User: Here are the two sequences I'm working from.
Target, the co-chaperone DjlA N-terminal domain-containing protein from Bacteroidota: MKLNKPIAGYHLLMILSAVDNQFSFKEDKVIAEFISQQFPIEINLDNEISFLAALPKSEYMEHFQKAMADFYSDSTEAERMNLIDFAVKLAKATQPITKEENIFIDELFNEWTETAI
Starting antibody Fv, VH then VL: VH: QVQLVQSGAEVKKPGSSVKVSCKASGGTFRKRATSWVRQAPGQGLEWMGGIAPRRGTINYAQKFQGRVTITADESTSTAYMELSSLRSEDTAVYYCARLDRPLTSGPTPEYVWGQGTLVTVSS VL: AIRMTQSPSSVSASVGDRVTITCRASQGVQYSVAWYQQKPGRAPKLLISTAFLLQSGVPSRFSGGGSGRGFTLTISSLQLEDFATYYCQQRFRPPGTFGQGTKVEIK

Here is the predicted structure of the unmutated complex.
Amino acid sequence: MKLNKPIAGYHLLMILSAVDNQFSFKEDKVIAEFISQQFPIEINLDNEISFLAALPKSEYMEHFQKAMADFYSDSTEAERMNLIDFAVKLAKATQPITKEENIFIDELFNEWTETAI
Amino acid sequence: QVQLVQSGAEVKKPGSSVKVSCKASGGTFRKRATSWVRQAPGQGLEWMGGIAPRRGTINYAQKFQGRVTITADESTSTAYMELSSLRSEDTAVYYCARLDRPLTSGPTPEYVWGQGTLVTVSS
Amino acid sequence: AIRMTQSPSSVSASVGDRVTITCRASQGVQYSVAWYQQKPGRAPKLLISTAFLLQSGVPSRFSGGGSGRGFTLTISSLQLEDFATYYCQQRFRPPGTFGQGTKVEIK
Repeated sequence: MKLNKPIAGYHLLMILSAVDNQFSFKEDKVIAEFISQQFPIEINLDNEISFLAALPKSEYMEHFQKAMADFYSDSTEAERMNLIDFAVKLAKATQPITKEENIFIDELFNEWTETAI
Repeated sequence: QVQLVQSGAEVKKPGSSVKVSCKASGGTFRKRATSWVRQAPGQGLEWMGGIAPRRGTINYAQKFQGRVTITADESTSTAYMELSSLRSEDTAVYYCARLDRPLTSGPTPEYVWGQGTLVTVSS
Repeated sequence: AIRMTQSPSSVSASVGDRVTITCRASQGVQYSVAWYQQKPGRAPKLLISTAFLLQSGVPSRFSGGGSGRGFTLTISSLQLEDFATYYCQQRFRPPGTFGQGTKVEIK
């Protein structure tokens, strides 16, 4: 079941926020800013919140990868760079960056950039 | 855990070709980005070409376009770089580098470099 | 190709000094910069990816920063084992160009 682009982006940021178990007002603000940018009219995300709350941490990476693929298929490079900016803002809001968060951020960059390692 | 083992040093004449191998040991060669980088004596690092992650797109630096060929054999976990029409200024240490992910649960990317292969081009 | 310009070309420093190396891209590369350490006769070692992500096993005295076109590598308190040559690399688009290197030497 394919997520539409902005919903897939929401799932990515929510997983990044949840993986380090360090919620903060700064993280809430970053995710709210993304939603405000994606949806100029207020949107109901109760189903997405309920799904993500029920998602076991052992399934986070598999779901993260699926949401990445869904976002990629409907996005431009500029839109992916924009989501990356939000992901970095989110990671910096929870300093220091945890080992688990580092793994998810590395996955995002390695999959979405034209990486020349 | 994972090592990249490159083929041994070579001495070549101008105008000939060299093919350097890079074998992954202790892991599997799957969905891996691979690049080739050289370093002339006393000089800095120079990117030659590589295979992009996931996409598999092969890119070469313009300087080497037409002289370099990068290939891989998934069955042996070995990547190859062939440089043709060798000149004395191609004397360098040639490195392979790969993004390697162990086959454990969850992705744990490792950036691994081979030990380097000295190629000397002289008459 | 995106050009990467490092400064300084070399620095002479003592153990305990704070060392900052700068790398500038000819166009925006967002966060896609890696930093490497290389000692004579050895392959480069990745220290930092994605401008700020410290690699496993790299001491916490190393840190990276920047985005877009300007990037830094900082060693907060130089140790004997840190005398080496350091390279930045942009990974945003092929070719994955390197800076020219910065040699950190003992004073």
Where does this antibody sit on the target?

Advisor: On a mostly helical face that ends in a loose C-terminal tail. I number each chain sequentially from its own first residue, with HC for the heavy chain and LC for the light. In the starting model, HC Arg54 and HC Arg101 form salt bridges with the target's Glu107 and Glu111. LC Tyr31 and LC Phe52 cover greasy helix residues, including Val88, and both chains touch the tail, Thr113 to Ile117. Structures and binding changes here are all a model's predictions; none has been observed in an experiment.

User: The first candidate carries two mutations, HC p.Arg55Lys in CDR-H2 and HC p.Arg98Gln in CDR-H3. How does it do?

Advisor: It ranks lower than the starting design, which stays the incumbent. Arg55 hydrogen-bonds to the target's Tyr72; Lys55 reaches the backbone of Thr113 instead. Arg98 has no steady partner, and Gln98 only grazes Ile117. Elsewhere, LC Arg91 loses its backbone pairing with Ala116. Lysine keeps the positive charge but not the Tyr72 bond, which may matter, though the two mutations can't be separated.

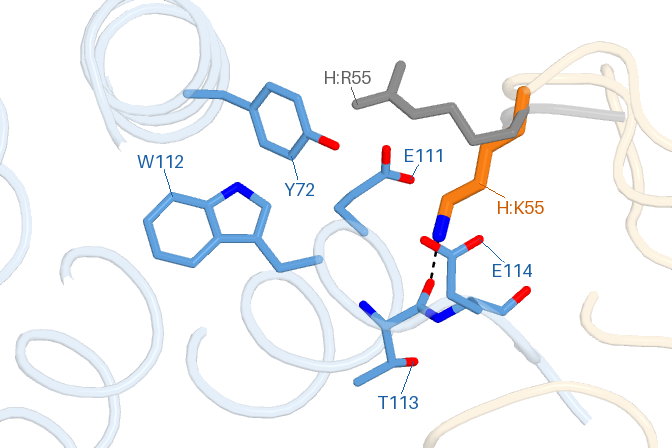
HC p.Arg55Lys, with the old side chain in gray, the new one in orange and the target's Tyr72, Glu111, Trp112, Thr113 and Glu114 in blue. These views use one predicted model apiece and draw its polar contacts as dashes; the discussion ignores those that don't recur across predictions.

User: What about HC p.Ala97Trp, in CDR-H3?

Advisor: It is predicted to be very harmful, so the incumbent stands. Ala97 lies lightly against the target's Ile117. With Trp97 the model finds no binding arrangement it trusts, so there are no new contacts to read. The likely reason is size: tryptophan is far bulkier than alanine.

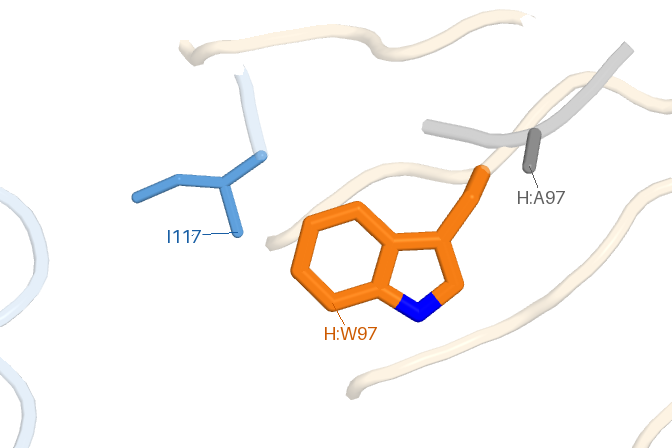
HC p.Ala97Trp beside the target's Ile117.

User: And LC p.Phe52Asp, in CDR-L2?

Advisor: A large predicted loss; the incumbent is kept. Phe52 rests against the target's Val88, Lys92 and Ile97, and the model can't place the Asp52 version reliably. Aspartate could in principle attract Lys92, but it gives up the greasy aromatic surface that suits Val88 and Ile97, and that is probably what counts.

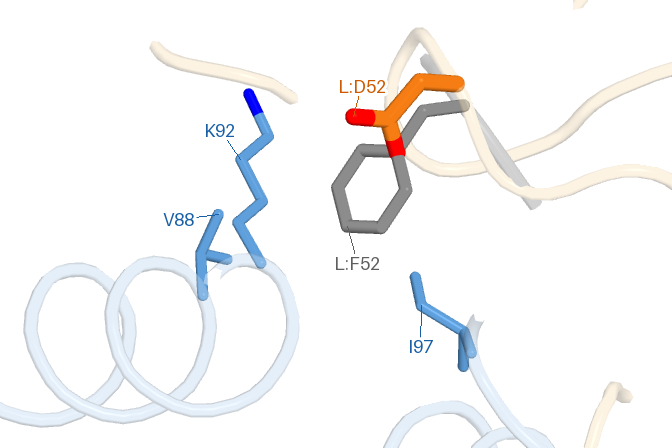
LC p.Phe52Asp laid onto the earlier design's pose, near the target's Val88, Lys92 and Ile97.

User: The next candidate pairs HC p.Arg101His, in CDR-H3, with LC p.Phe52Leu.

Advisor: It is far inferior by the score, and the incumbent doesn't change. Arg101 makes salt bridges with the target's Glu107 and Glu111, while Phe52 covers Val88, Lys92 and Ile97. No dependable bound model comes back. Histidine is a weaker positive partner for two glutamates, and that may contribute, but the pair doesn't show which mutation does the damage.

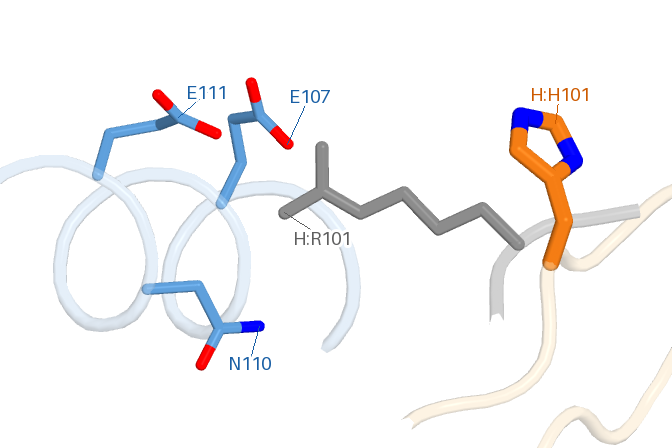
HC p.Arg101His laid onto the earlier design's pose, near the target's Glu107, Asn110 and Glu111.

User: Now LC p.Gly96Gln, in CDR-L3?

Advisor: This one is expected to hurt badly, and it is not adopted. Gly96 just brushes the target's Ala116, and the model loses its grip on the complex once Gln96 is there. A polar side chain may be a poor match for the nonpolar Ala116, but with no trustworthy pose that remains a guess.

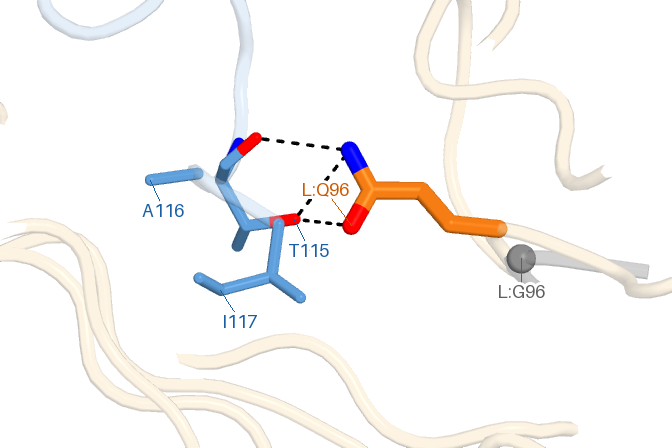
LC p.Gly96Gln beside the target's Thr115, Ala116 and Ile117.

User: How about LC p.Phe92His, also in CDR-L3?

Advisor: Much lower in rank, so the incumbent holds. Phe92 lies against the target's Met81, and the His92 version yields no reliable placement. Histidine is aromatic too, but smaller and more polar, so it probably suits a greasy methionine less well.

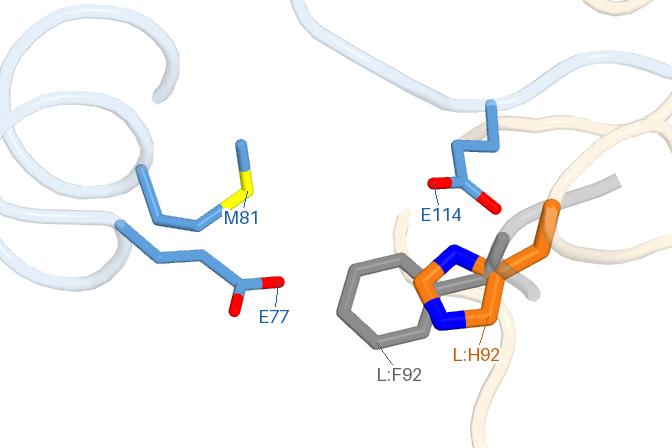
LC p.Phe92His near the target's Glu77, Met81 and Glu114.

User: Then LC p.Ser32Gly, in CDR-L1?

Advisor: It is predicted to be helpful, and it becomes the incumbent. Ser32 lightly touches the target's Phe109 and Thr113; Gly32 keeps only the touch on Phe109. The gains lie elsewhere: HC Tyr111 and LC Ser49 now hydrogen-bond to Asp106, and HC Pro109 meets Ile103, while LC Tyr31 lets go of Phe109. Glycine's small size may let the surroundings settle differently, but the local contacts alone don't explain the gain.

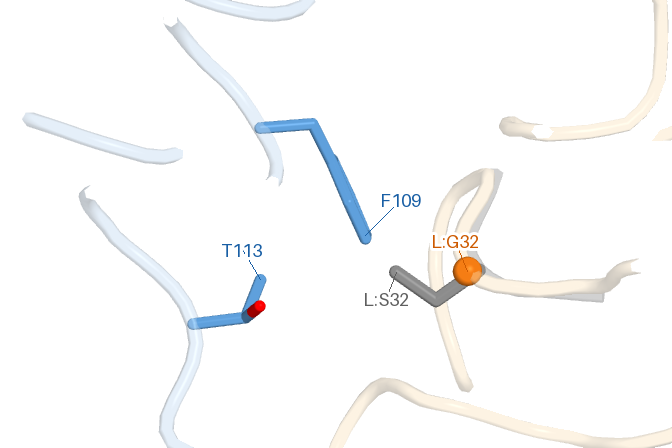
LC p.Ser32Gly near the target's Phe109 and Thr113.

User: On top of that, LC p.Leu53Thr in CDR-L2 together with LC p.Arg91Ile in CDR-L3?

Advisor: The pair ranks lower and is dropped. Leu53 touches the target's Ile97, Asn102, Ile105 and Asp106; Thr53 keeps only Asn102 and Asp106. Ile91 stays on Thr115 and Ile117 and adds a backbone pairing with Ala116, yet HC Tyr111 loses its bond to Asp106. Threonine's smaller greasy surface is a plausible cause, though the change at 91 may share the blame.

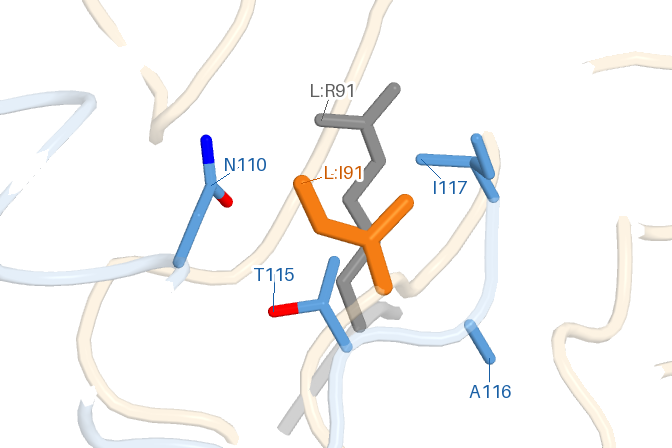
LC p.Arg91Ile near the target's Asn110, Thr115, Ala116 and Ile117.

User: And LC p.Phe52Leu with LC p.Arg91Ser?

Advisor: Also a predicted loss, so the Gly32 design remains the incumbent. Leu52 only skims the target's Val88 and Lys92 and no longer meets Ile97. Ser91 gives up side-chain contact with Thr115, Ala116 and Ile117 but gains a backbone pairing with Ala116. Leucine is greasy but smaller than phenylalanine, which fits the thinner contact; the outcome still belongs to the pair.

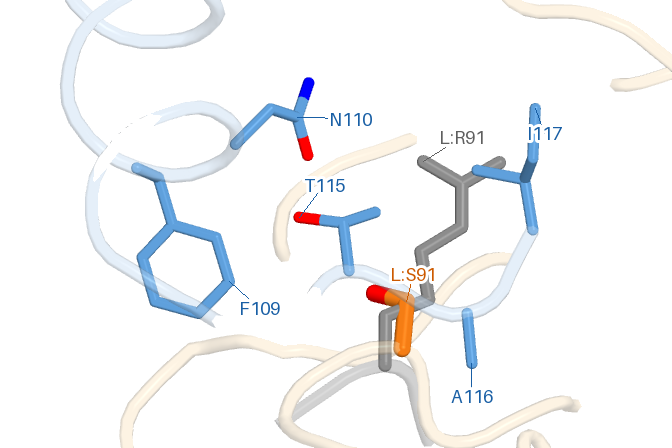
LC p.Arg91Ser near the target's Phe109, Asn110, Thr115, Ala116 and Ile117.

User: What if LC p.Thr50Val, in CDR-L2, comes with LC p.Arg91Thr?

Advisor: That candidate ranks higher and takes over as the incumbent. Val50 stays against the target's Phe109, as Thr50 does. Thr91 swaps arginine's broader contact for a backbone pairing with Ala116 plus side-chain contact there. LC Gln30 and LC Tyr31 now reach Phe109 too. Valine is the less polar neighbor for a phenylalanine, which may help, but nothing here separates the two mutations.

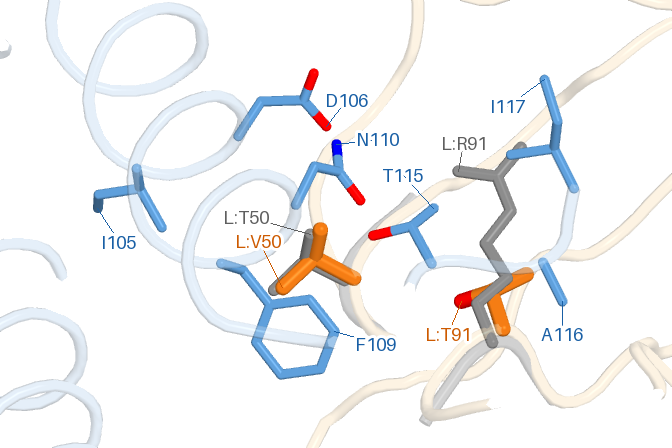
LC p.Thr50Val and LC p.Arg91Thr near the target's Ile105, Asp106, Phe109, Asn110, Thr115, Ala116 and Ile117.

User: Next, HC p.Pro53Tyr and HC p.Arg54Asn, both in CDR-H2.

Advisor: Together they are expected to help, and the incumbent now carries both. Position 53 has no steady target contact before or after. Arg54, by this stage, holds only the backbone of the target's Glu111; Asn54 holds the backbones of Glu111 and Thr113. HC Arg32 gains a salt bridge with Glu111, and HC Arg55 bonds to the backbone of Trp112. Asparagine's short polar side chain seems well suited to backbone partners, though Tyr53's share is unknown.

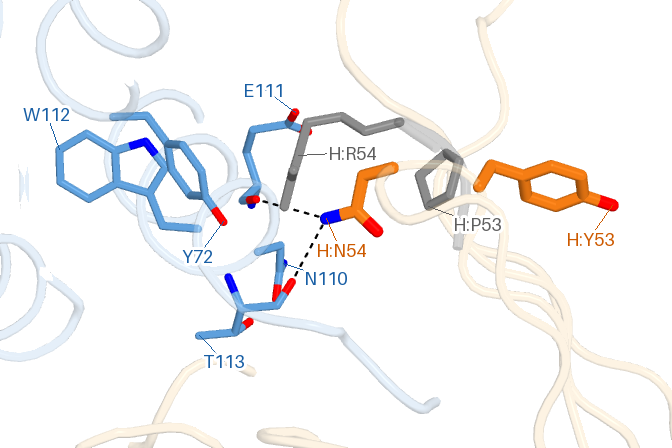
HC p.Pro53Tyr and HC p.Arg54Asn near the target's Tyr72, Asn110, Glu111, Trp112 and Thr113.

User: And LC p.Val29Leu in CDR-L1 with LC p.Arg93Gln in CDR-L3?

Advisor: The pair is predicted to be harmless, no better and no worse, so it isn't carried forward. Leu29 grazes the target's Phe109 just as Val29 does. Arg93 has a salt bridge with Glu77; uncharged Gln93 can't keep it and only skims Glu114 and Ala116. That bridge may therefore add little, unless Leu29 is compensating.

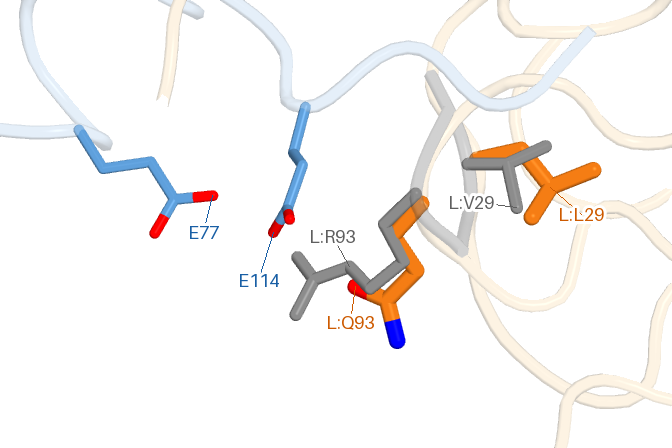
LC p.Val29Leu and LC p.Arg93Gln, with the target's Glu77 and Glu114.

User: How does HC p.Leu99Met, in CDR-H3, fare alongside LC p.Gly96Met?

Advisor: It comes out level with the incumbent, which is retained. Met99 keeps Leu99's contacts with the target's Asn110 and Ile117 and adds Thr115 and Ala116. Met96 now lies against Thr115 and Ala116, where Gly96 merely brushes Ala116. In exchange, LC Thr91 loses its backbone pairing with Ala116. New greasy contacts and lost ones may roughly cancel.

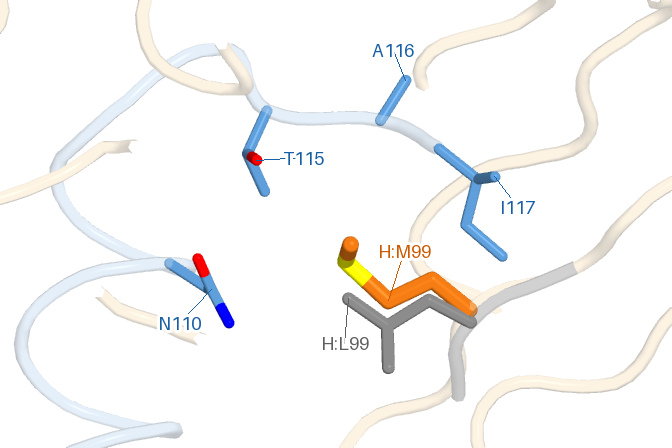
HC p.Leu99Met near the target's Asn110, Thr115, Ala116 and Ile117.

User: LC p.Tyr31Arg in CDR-L1, plus LC p.Leu53Ser?

Advisor: Sharply inferior by the score; the incumbent stays. Tyr31 covers the target's Ile84, Val88 and Phe109 and hydrogen-bonds to Asp85, while Leu53 touches Asn102, Ile105 and Asp106. The model proposes no pose worth reading for the double mutant. Arginine might pair with Asp85, but both changes remove greasy surface, a likely problem that can't be pinned on either one.

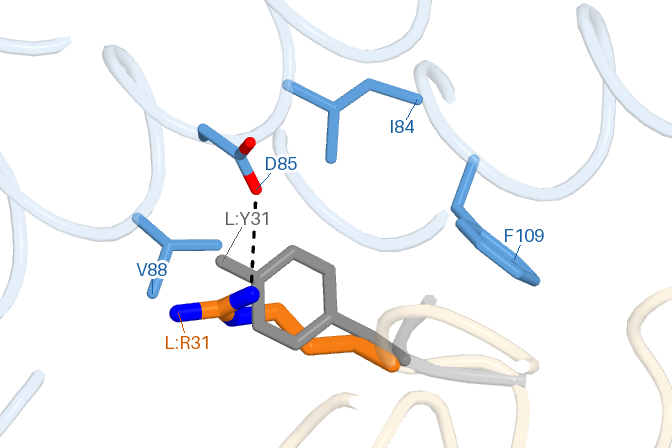
LC p.Tyr31Arg near the target's Ile84, Asp85, Val88 and Phe109.

User: And LC p.Val50Arg?

Advisor: A severe predicted loss, so Val50 is kept. Arg50 looks busy: it stays against the target's Phe109, hydrogen-bonds to Asn102 and forms a salt bridge with Asp106. But the whole binder shifts, and HC Arg32 loses its salt bridges with Glu107 and Glu111. A bulky charged side chain probably costs more here than its new bonds repay.

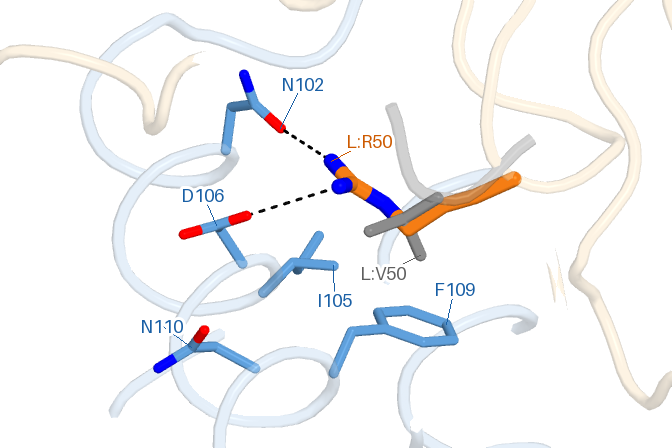
LC p.Val50Arg near the target's Asn102, Ile105, Asp106, Phe109 and Asn110.

User: What about LC p.Gln30Met with LC p.Leu53Phe?

Advisor: That pair is expected to hurt a great deal, and the incumbent is unchanged. Gln30 hydrogen-bonds to the backbone of the target's Met81 and to Asp85. Met30 still touches Met81 and Ile84 but can't replace those bonds. Phe53 keeps Asn102 and Ile105, gains Ile97 and drops Asp106. The lost polar bonds are a reasonable suspect, though Phe53 may contribute.

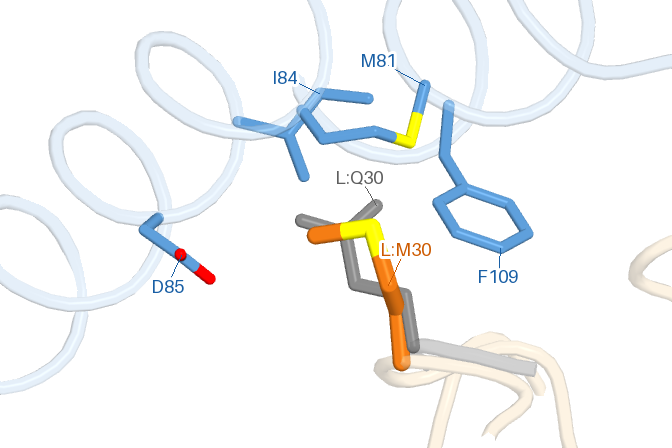
LC p.Gln30Met near the target's Met81, Ile84, Asp85 and Phe109.

User: So which design is best overall, and what does it carry?

Advisor: The incumbent with HC p.Pro53Tyr, HC p.Arg54Asn, LC p.Ser32Gly, LC p.Thr50Val and LC p.Arg91Thr. It is predicted to be far superior to the start.
Best design, VH then VL: VH: QVQLVQSGAEVKKPGSSVKVSCKASGGTFRKRATSWVRQAPGQGLEWMGGIAYNRGTINYAQKFQGRVTITADESTSTAYMELSSLRSEDTAVYYCARLDRPLTSGPTPEYVWGQGTLVTVSS VL: AIRMTQSPSSVSASVGDRVTITCRASQGVQYGVAWYQQKPGRAPKLLISVAFLLQSGVPSRFSGGGSGRGFTLTISSLQLEDFATYYCQQTFRPPGTFGQGTKVEIK

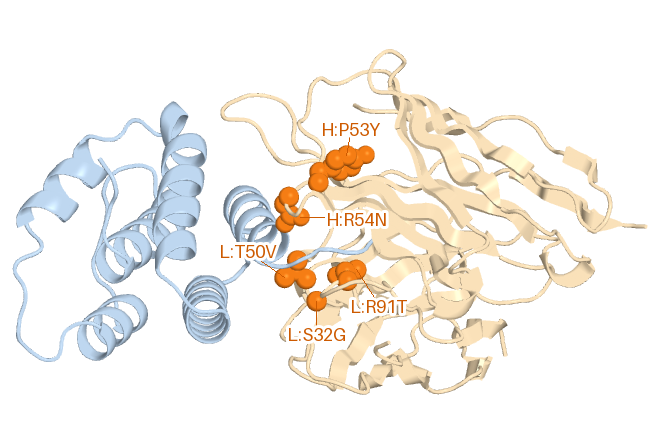
The whole complex, with the target in pale blue, the binder in pale orange and the side chains that differ from the start as orange spheres.

User: What does this target want from a binder?

Advisor: The predictions favor greasy, well-filled light-chain contacts on the helices. LC 52 wants phenylalanine: aspartate alone is very harmful, and leucine appears only in losing pairs. LC 92 also favors phenylalanine over histidine. LC 50 suits a small nonpolar residue such as valine, not arginine. LC Tyr31, LC Gln30 and LC Leu53 look worth keeping, though every change there is tested with a partner.

Around the target's Glu107 and Glu111, positive charge fits, from HC Arg32 and HC Arg101; the one test of losing Arg101 is paired. HC Asn54 serves the nearby backbone well, in a helpful pair.

Near the tail, HC 97 should stay small. LC 32 favors glycine. LC 96 rejects glutamine but tolerates methionine alongside HC p.Leu99Met, and LC 91 does well as threonine in a helpful pair. LC Arg93 may be dispensable. Above all, avoid trading greasy surface for charge on the helices: a new salt bridge doesn't guarantee a predicted gain.